The target is an HTH marR-type domain-containing protein from bacteria.

Target sequence: MADKLGSGRHNTIGAWTKRCYLAARAAMEDALRPYGLGATQWYVLYQLVNAGPTRQRDLQRILQVERATLSAVVITLVKKKLVEQIPDGRDQRKKLLRITETGEALWTELPDLARIHSVAFDGLDADDIDVAIRVLRTATERLEQHLGKELS

Starting minibinder sequence: SREERVEAAKRFLREAYRIFFRYFRRRDRGEADEADLARIAEELRRRARERFGDSPEAEAIVRFVDEVARYGIKALMDAYPGQIYALERR

In silico complex, binder last:
Amino acid sequence: MADKLGSGRHNTIGAWTKRCYLAARAAMEDALRPYGLGATQWYVLYQLVNAGPTRQRDLQRILQVERATLSAVVITLVKKKLVEQIPDGRDQRKKLLRITETGEALWTELPDLARIHSVAFDGLDADDIDVAIRVLRTATERLEQHLGKELS
Amino acid sequence: SREERVEAAKRFLREAYRIFFRYFRRRDRGEADEADLARIAEELRRRARERFGDSPEAEAIVRFVDEVARYGIKALMDAYPGQIYALERR
Repeated sequence: MADKLGSGRHNTIGAWTKRCYLAARAAMEDALRPYGLGATQWYVLYQLVNAGPTRQRDLQRILQVERATLSAVVITLVKKKLVEQIPDGRDQRKKLLRITETGEALWTELPDLARIHSVAFDGLDADDIDVAIRVLRTATERLEQHLGKELS
Repeated sequence: SREERVEAAKRFLREAYRIFFRYFRRRDRGEADEADLARIAEELRRRARERFGDSPEAEAIVRFVDEVARYGIKALMDAYPGQIYALERR
């Protein structure tokens, strides 16, 4: 029986989940480009502004990124003088990351990226949004359970 | 005045974010458990309703609190921007 929406490979929920994520990421990168920031760098600053000094391990857990990826981002932010590493007083081998005065100044100049959500979803039927959230949340929970959660 | 109420709700959300993050650090150190999370969430919901009444601002805060209580630390980044956006659209 023919697919109601055309060929199946290009019109699957998985394909559009990936496309929407990539489009949102591209919109974020575009908004940050005048400020010399990448998306992951922005999320690091976001955490440090809102929660204060944060261990890199905790950032990894929150951002859901690979350790090597986060390490490279942190090195870049330190080189830009937007973030600094300070000792965690209880464990000399573990470093806290802290936003600098220069980083805070930059942060106040950044656009409100919640506008990307507005661009993407304003005007859509609320019932459709609720269904999409339910489907995507359920799929995410099932995949995480399948992986055993040690990967998160 | 409405703009002032929205800004107060945003500040409340940032405080809630910090409270949850500190809880998750304590959890990681074995110094807190799920009962503590439930207590924090209930206190934040109570404070939101006390300060903002039965309002869209309180509802946005409660949604954030509920997401973090249900999904844990990963919800801190995902849930907060959505509730800020919801506050601004009214």

All structures and outcomes here are computed predictions, judged at the binding interface, rather than measurements.

## Round 1: L76M

What does L76M, in helix 4 of the binder, do to the starting design?

The ranking stays about the same. Neither leucine nor methionine makes lasting contact with the target, which may be why the exchange matters so little. The starting design remains the parent, the best design so far and the base for the next substitution.

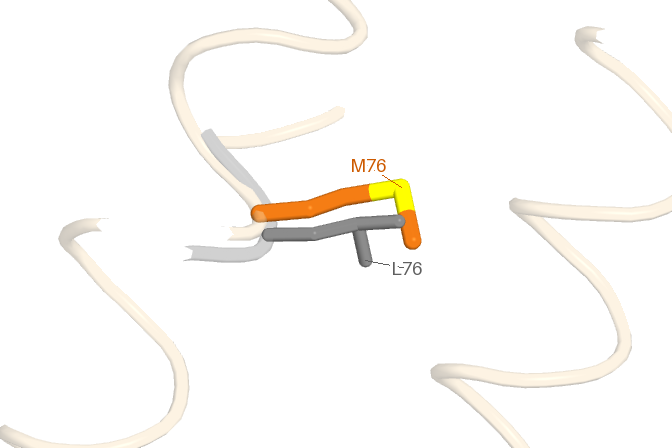
L76M is shown with the old side chain gray and the new one orange; target residues, blue in close-ups, are too distant to appear here. Throughout, dashed lines are the polar contacts of just the one model drawn; the text follows the consensus of the predictions, so the two can differ.

## Round 2: Y17N

How does the binder fare with Y17N in helix 1?

It ranks lower than the parent. Y17 rests against the target's Y46 and N50 and hydrogen-bonds to its Q47. Asparagine is polar too, but probably too short to do the same work. The variant cannot be placed reliably on the target, and Y17 stays.

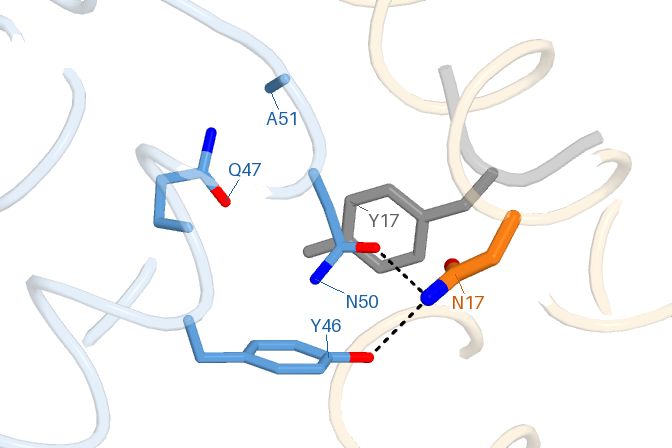
Y17N is shown beside target residues Y46, Q47, N50 and A51.

## Round 3: Y85K

What happens when Y85K puts a lysine in binder helix 4?

The design ranks far lower. The parent's tyrosine lies against target A114 and S118 and forms hydrogen bonds with S118 and D122. A flexible, charged lysine may be a poor stand-in for that ring and hydroxyl, although the prediction yields no dependable arrangement to inspect. Y85 is kept.

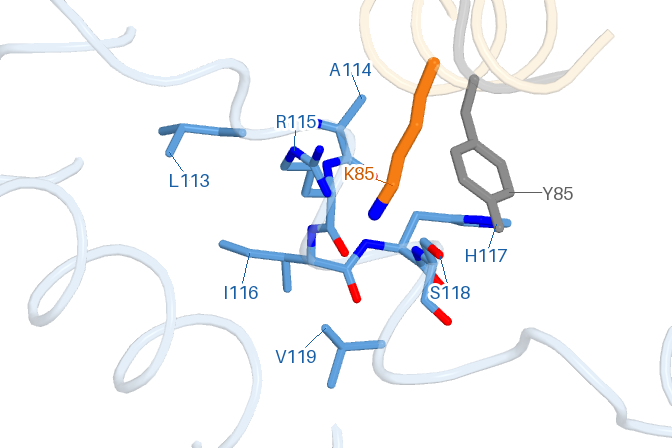
Y85K, with the variant laid onto the parent's pose, appears with target residues L113 through V119.

## Round 4: R14Y

Where does R14Y, in binder helix 1, leave the design?

It ranks far lower and is dropped. R14 leans on target N50, whereas the tyrosine variant has no clear placement on the target. The substitution removes a positive charge and adds a rigid ring, but arginine's modest contact does not explain so large a fall.

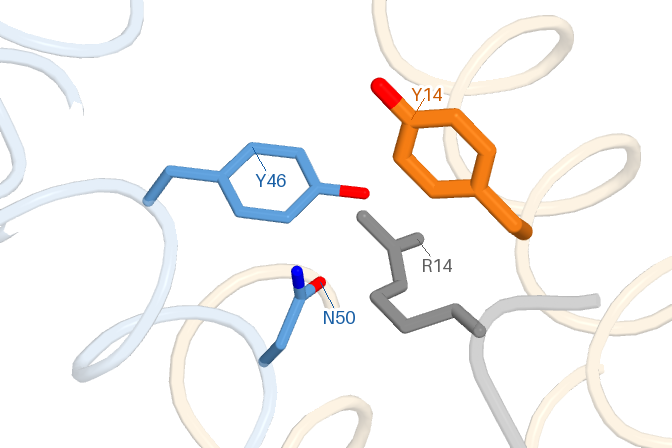
R14Y is drawn with the target's Y46 and N50.

## Round 5: F21V

What comes of F21V, a smaller hydrophobic side chain in binder helix 1?

This variant ranks lower, so the parent stands. F21 sits against target Q47, A51, T54, D58 and I62. With valine the modelled complex is too uncertain to reveal a cause. One possibility is that valine, which branches next to the backbone, suits the helix poorly.

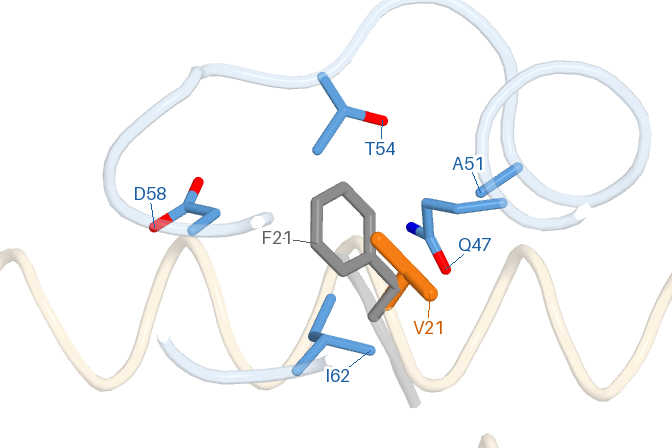
F21V appears among target residues Q47, A51, T54, D58 and I62.

## Round 6: R29D and L76M

How do R29D in binder helix 1 and L76M in helix 4 perform together?

The pair ranks higher. R29 has no stable partner on the target, but D29 forms a salt bridge with target R55. Position 76 still makes no lasting contact. Since L76M alone changes little, the charge reversal is the likely source of the gain.

Elsewhere, binder R70 gains a salt bridge to target E141, and binder I73 and K74 meet target R61 and Q64, respectively. Binder Y17, R18 and F21 each lose some packing. Both substitutions pass into the new parent.

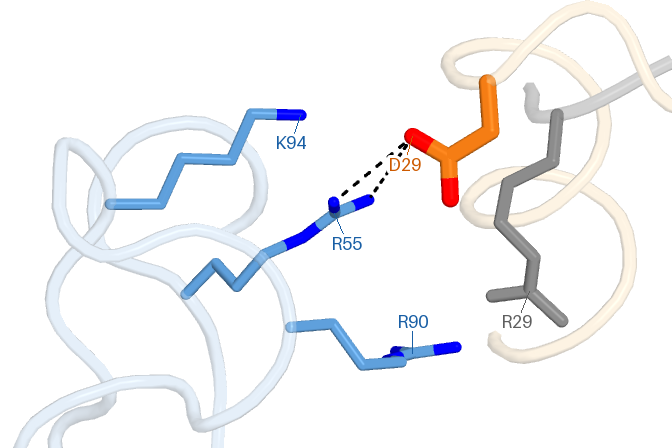
R29D is shown with target residues R55, R90 and K94.

## Round 7: I73E

What is the effect of I73E, which adds a negative charge to binder helix 4?

The result ranks lower and is set aside. Isoleucine touches target R61 and I62, while glutamate keeps only I62 and forms no salt bridge with R61. A charge beside the nonpolar I62 is probably unfavorable. The bridge from binder D29 to target R55 also disappears.

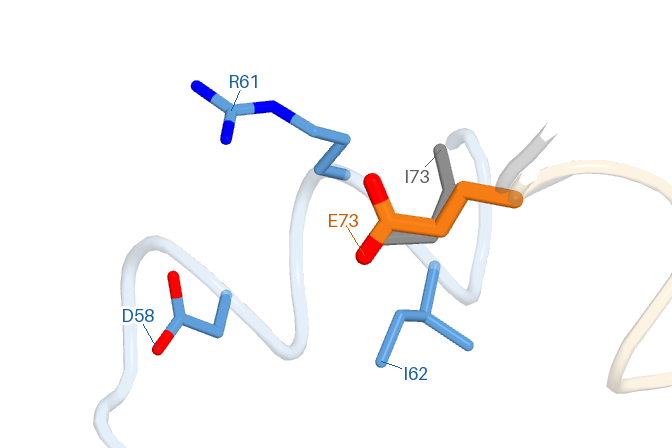
I73E is drawn beside the target's D58, R61 and I62.

## Round 8: F24M

Does F24M, in binder helix 1, move the ranking?

Yes, the design ranks lower. F24 only grazes target R61, and methionine settles against target D58 instead. Meanwhile binder I73 loses target R61, and binder M77 loses target Q47 and L63, so the cost may lie in poorer packing along helix 4. F24 remains.

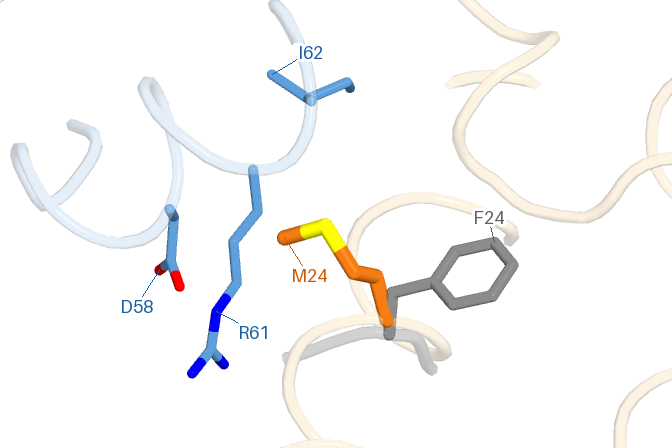
F24M appears with target residues D58, R61 and I62.

## Round 9: Y85R and R89F

What follows from combining Y85R and R89F in binder helix 4?

The combination ranks far lower and is discarded. R85 keeps the tyrosine's contact with target A114 and adds target H117. F89 merely brushes target S118, giving up R89's salt bridge to target D122. The fall resembles that of Y85K, another positive charge at position 85, but either substitution could be responsible here.

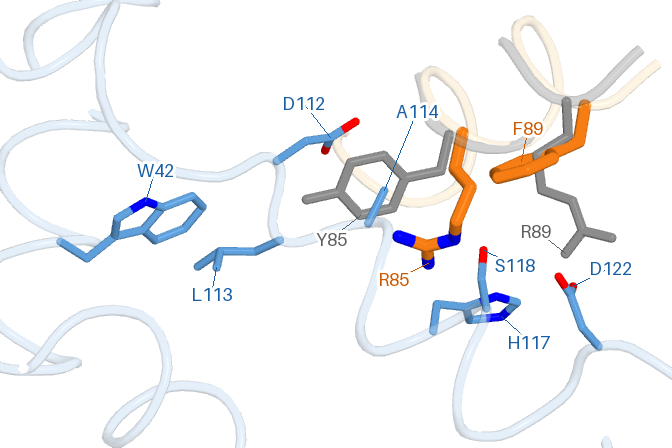
Y85R and R89F are shown with target residues including A114, H117, S118 and D122.

## Round 10: R25L

How does R25L, in binder helix 1, compare with the parent?

It ranks lower. R25 lies against target R55 despite their shared positive charge. Leucine removes that repulsion and rests on target D58, but binder D29 loses its salt bridge to R55. That loss may outweigh any relief, and R25 is retained.

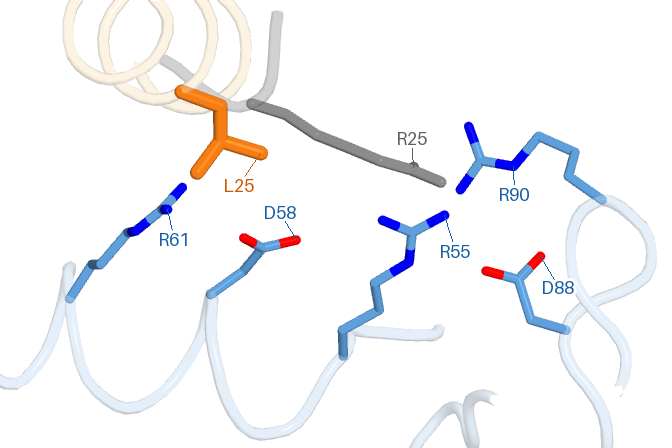
R25L is drawn with target residues R55, D58, R61, D88 and R90.

## Round 11: Y80H

What does exchanging one ring for another, with Y80H in binder helix 4, do?

The histidine design ranks higher. Y80 touches target Y46 and N50 and hydrogen-bonds to N50, whereas H80 hydrogen-bonds to Y46. The smaller ring may offer a better-placed polar partner for that tyrosine. Target I62 also gains contact with binder M76 while losing binder F21 and M77, so the effect need not be purely local. Y80H joins the parent.

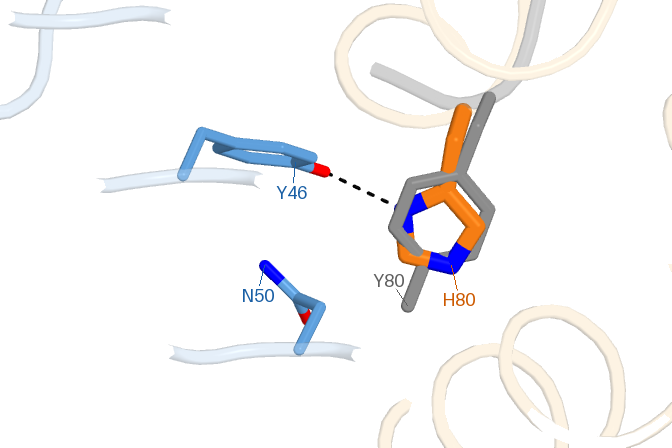
Y80H appears next to the target's Y46 and N50.

## Round 12: P81A

And what of P81A, at the neighboring position in binder helix 4?

This also ranks higher and is carried forward. Alanine keeps proline's contact with target Y46 and adds a hydrogen bond to it through the binder backbone. Proline lacks an amide hydrogen and constrains a helix, so alanine plausibly lets this stretch meet Y46 more comfortably. Binder F21 and M77 regain target I62 as M76 leaves it, though binder R89 loses its bridge to target D122.

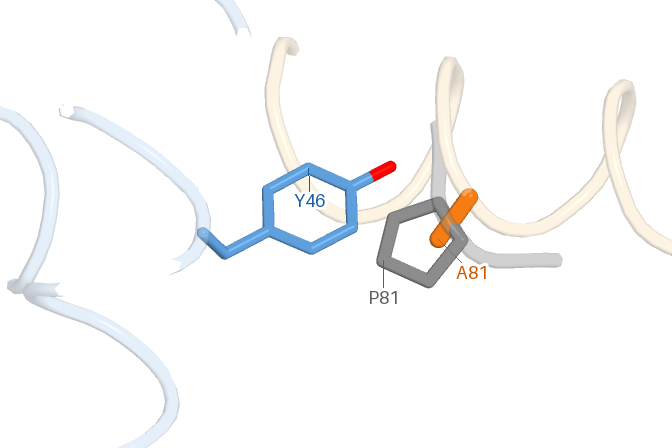
P81A is shown with target Y46.

## Round 13: F21A

What happens when F21A trims a side chain in binder helix 1 to a methyl group?

The ranking is essentially unchanged. F21 contacts target A51, T54, D58 and I62, while alanine hardly reaches A51. New contacts may compensate, including a hydrogen bond from binder R18 to the backbone of target V49 and a salt bridge from binder D29 to target K94. The ring thus looks dispensable here, and valine's poorer showing on an earlier parent may reflect shape more than size. The parent keeps F21.

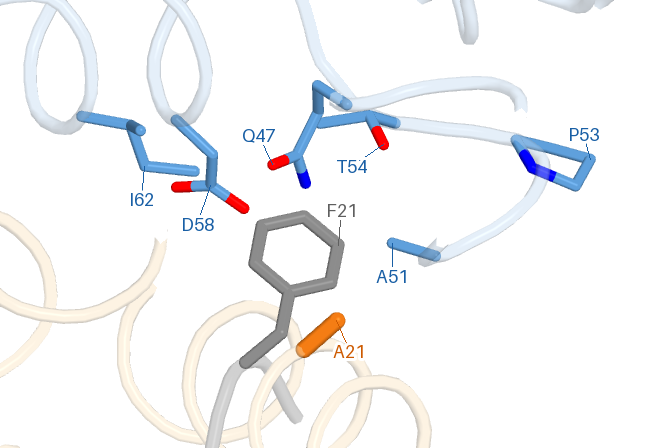
F21A is drawn among target residues Q47, A51, P53, T54, D58 and I62.

## Round 14: D29R and K74W

How does the design respond to D29R in binder helix 1 together with K74W in helix 4?

It ranks lower, and neither substitution is kept. R29 replaces the salt bridge to target R55 with a close pairing of positive charges. W74 still touches target Q64 but loses lysine's salt bridge to target E144. Both changes look unfavorable, and their shares cannot be separated.

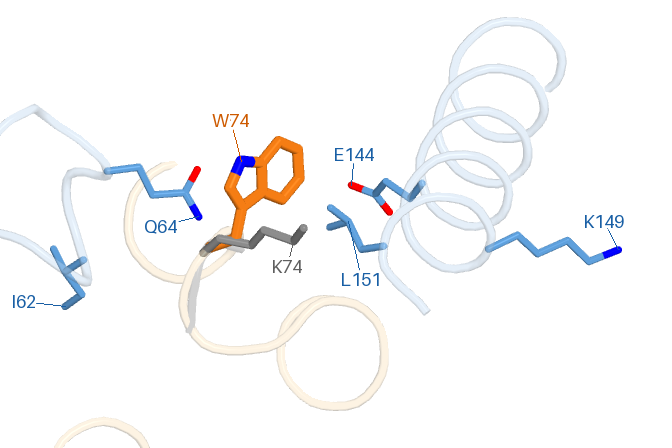
K74W appears with target residues I62, Q64, E144, K149 and L151.

## Round 15: R18D and F24Q

What do R18D and F24Q, both in binder helix 1, do as a pair?

They leave the design ranked far lower. R18 lies along target N50 and A51 and hydrogen-bonds to the N50 backbone. Aspartate cannot donate that bond and scarcely meets A51. Q24 loses phenylalanine's faint contact with target R61, and binder R25 and D29 both let go of target R55. The direct losses are greater at position 18, but neither substitution is tested alone. The parent is unchanged.

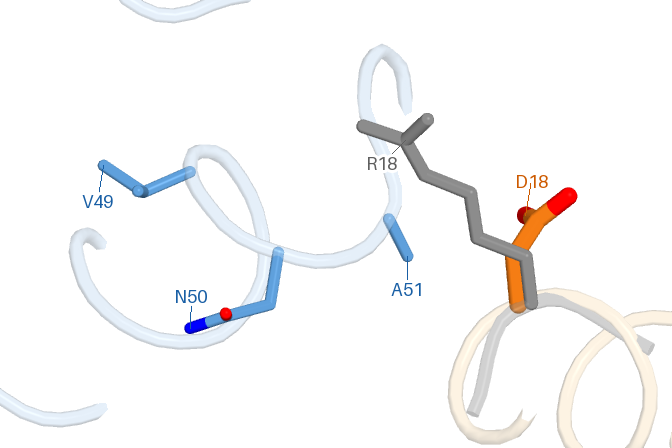
R18D is shown beside the target's V49, N50 and A51.

## Round 16: D29W

Where does D29W, a bulky aromatic side chain in binder helix 1, place the design?

It ranks lower than the parent and is not adopted. Tryptophan hydrogen-bonds to target D58 and spreads over D58, R61 and I62, but gives up the salt bridge to target R55. Binder F21 also loses target I62. The added contact apparently does not repay these losses.

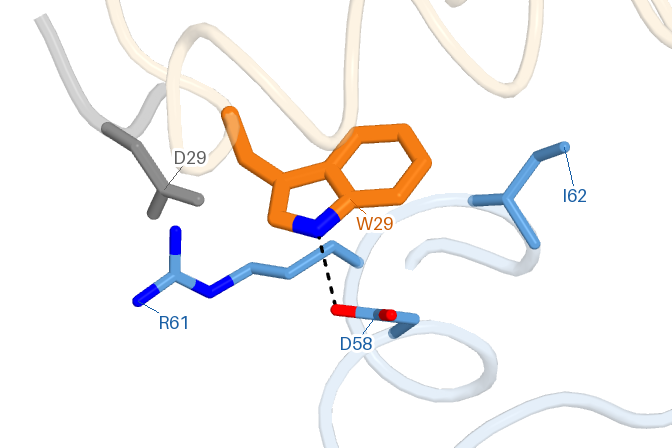
D29W, with the old binder laid onto the new pose, is drawn with target D58, R61 and I62.

## The final design

Which design comes out on top?

It is the parent from round 12, which carries R29D, L76M, Y80H and P81A. It ranks far higher than the starting design, and its interface is predicted with confidence.

Final sequence: SREERVEAAKRFLREAYRIFFRYFRRRDDGEADEADLARIAEELRRRARERFGDSPEAEAIVRFVDEVARYGIKAMMDAHAGQIYALERR

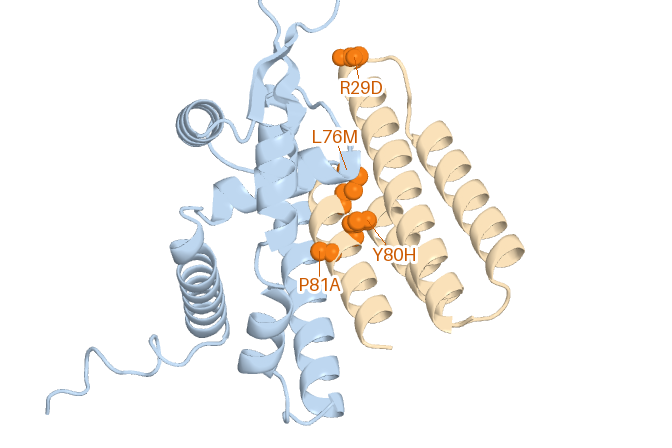
The whole final complex is shown with the target pale blue, the binder pale orange and the side chains that differ from the start as orange spheres.

## What does this target want from a binder?

In binder helix 1, the predictions favor an acidic residue at position 29, facing target R55, over arginine or tryptophan. They also favor long side chains that can both pack and hydrogen-bond around target Q47, N50 and A51, as binder R14, Y17 and R18 do. Binder F24 and R25 are preferred to the replacements tried, while position 21 tolerates alanine.

In binder helix 4, the predictions favor histidine at 80 and alanine at 81, both hydrogen-bonding to target Y46. They prefer a nonpolar residue at 73 against target I62, and tyrosine at 85 against target A114. Binder M77 nestles among target Y43, Y46, Q47, I62 and L63, and binder E67, R70 and K74 pair with target R137, E141 and E144, respectively, though none of these binder residues is varied alone.

The predictions argue against a positive charge at binder position 85, glutamate at 73, tyrosine at 14, asparagine at 17 and valine at 21. They also suggest watching the whole interface after each substitution, since several lower-ranked designs lose the salt bridge from binder D29 to target R55 through a change made elsewhere.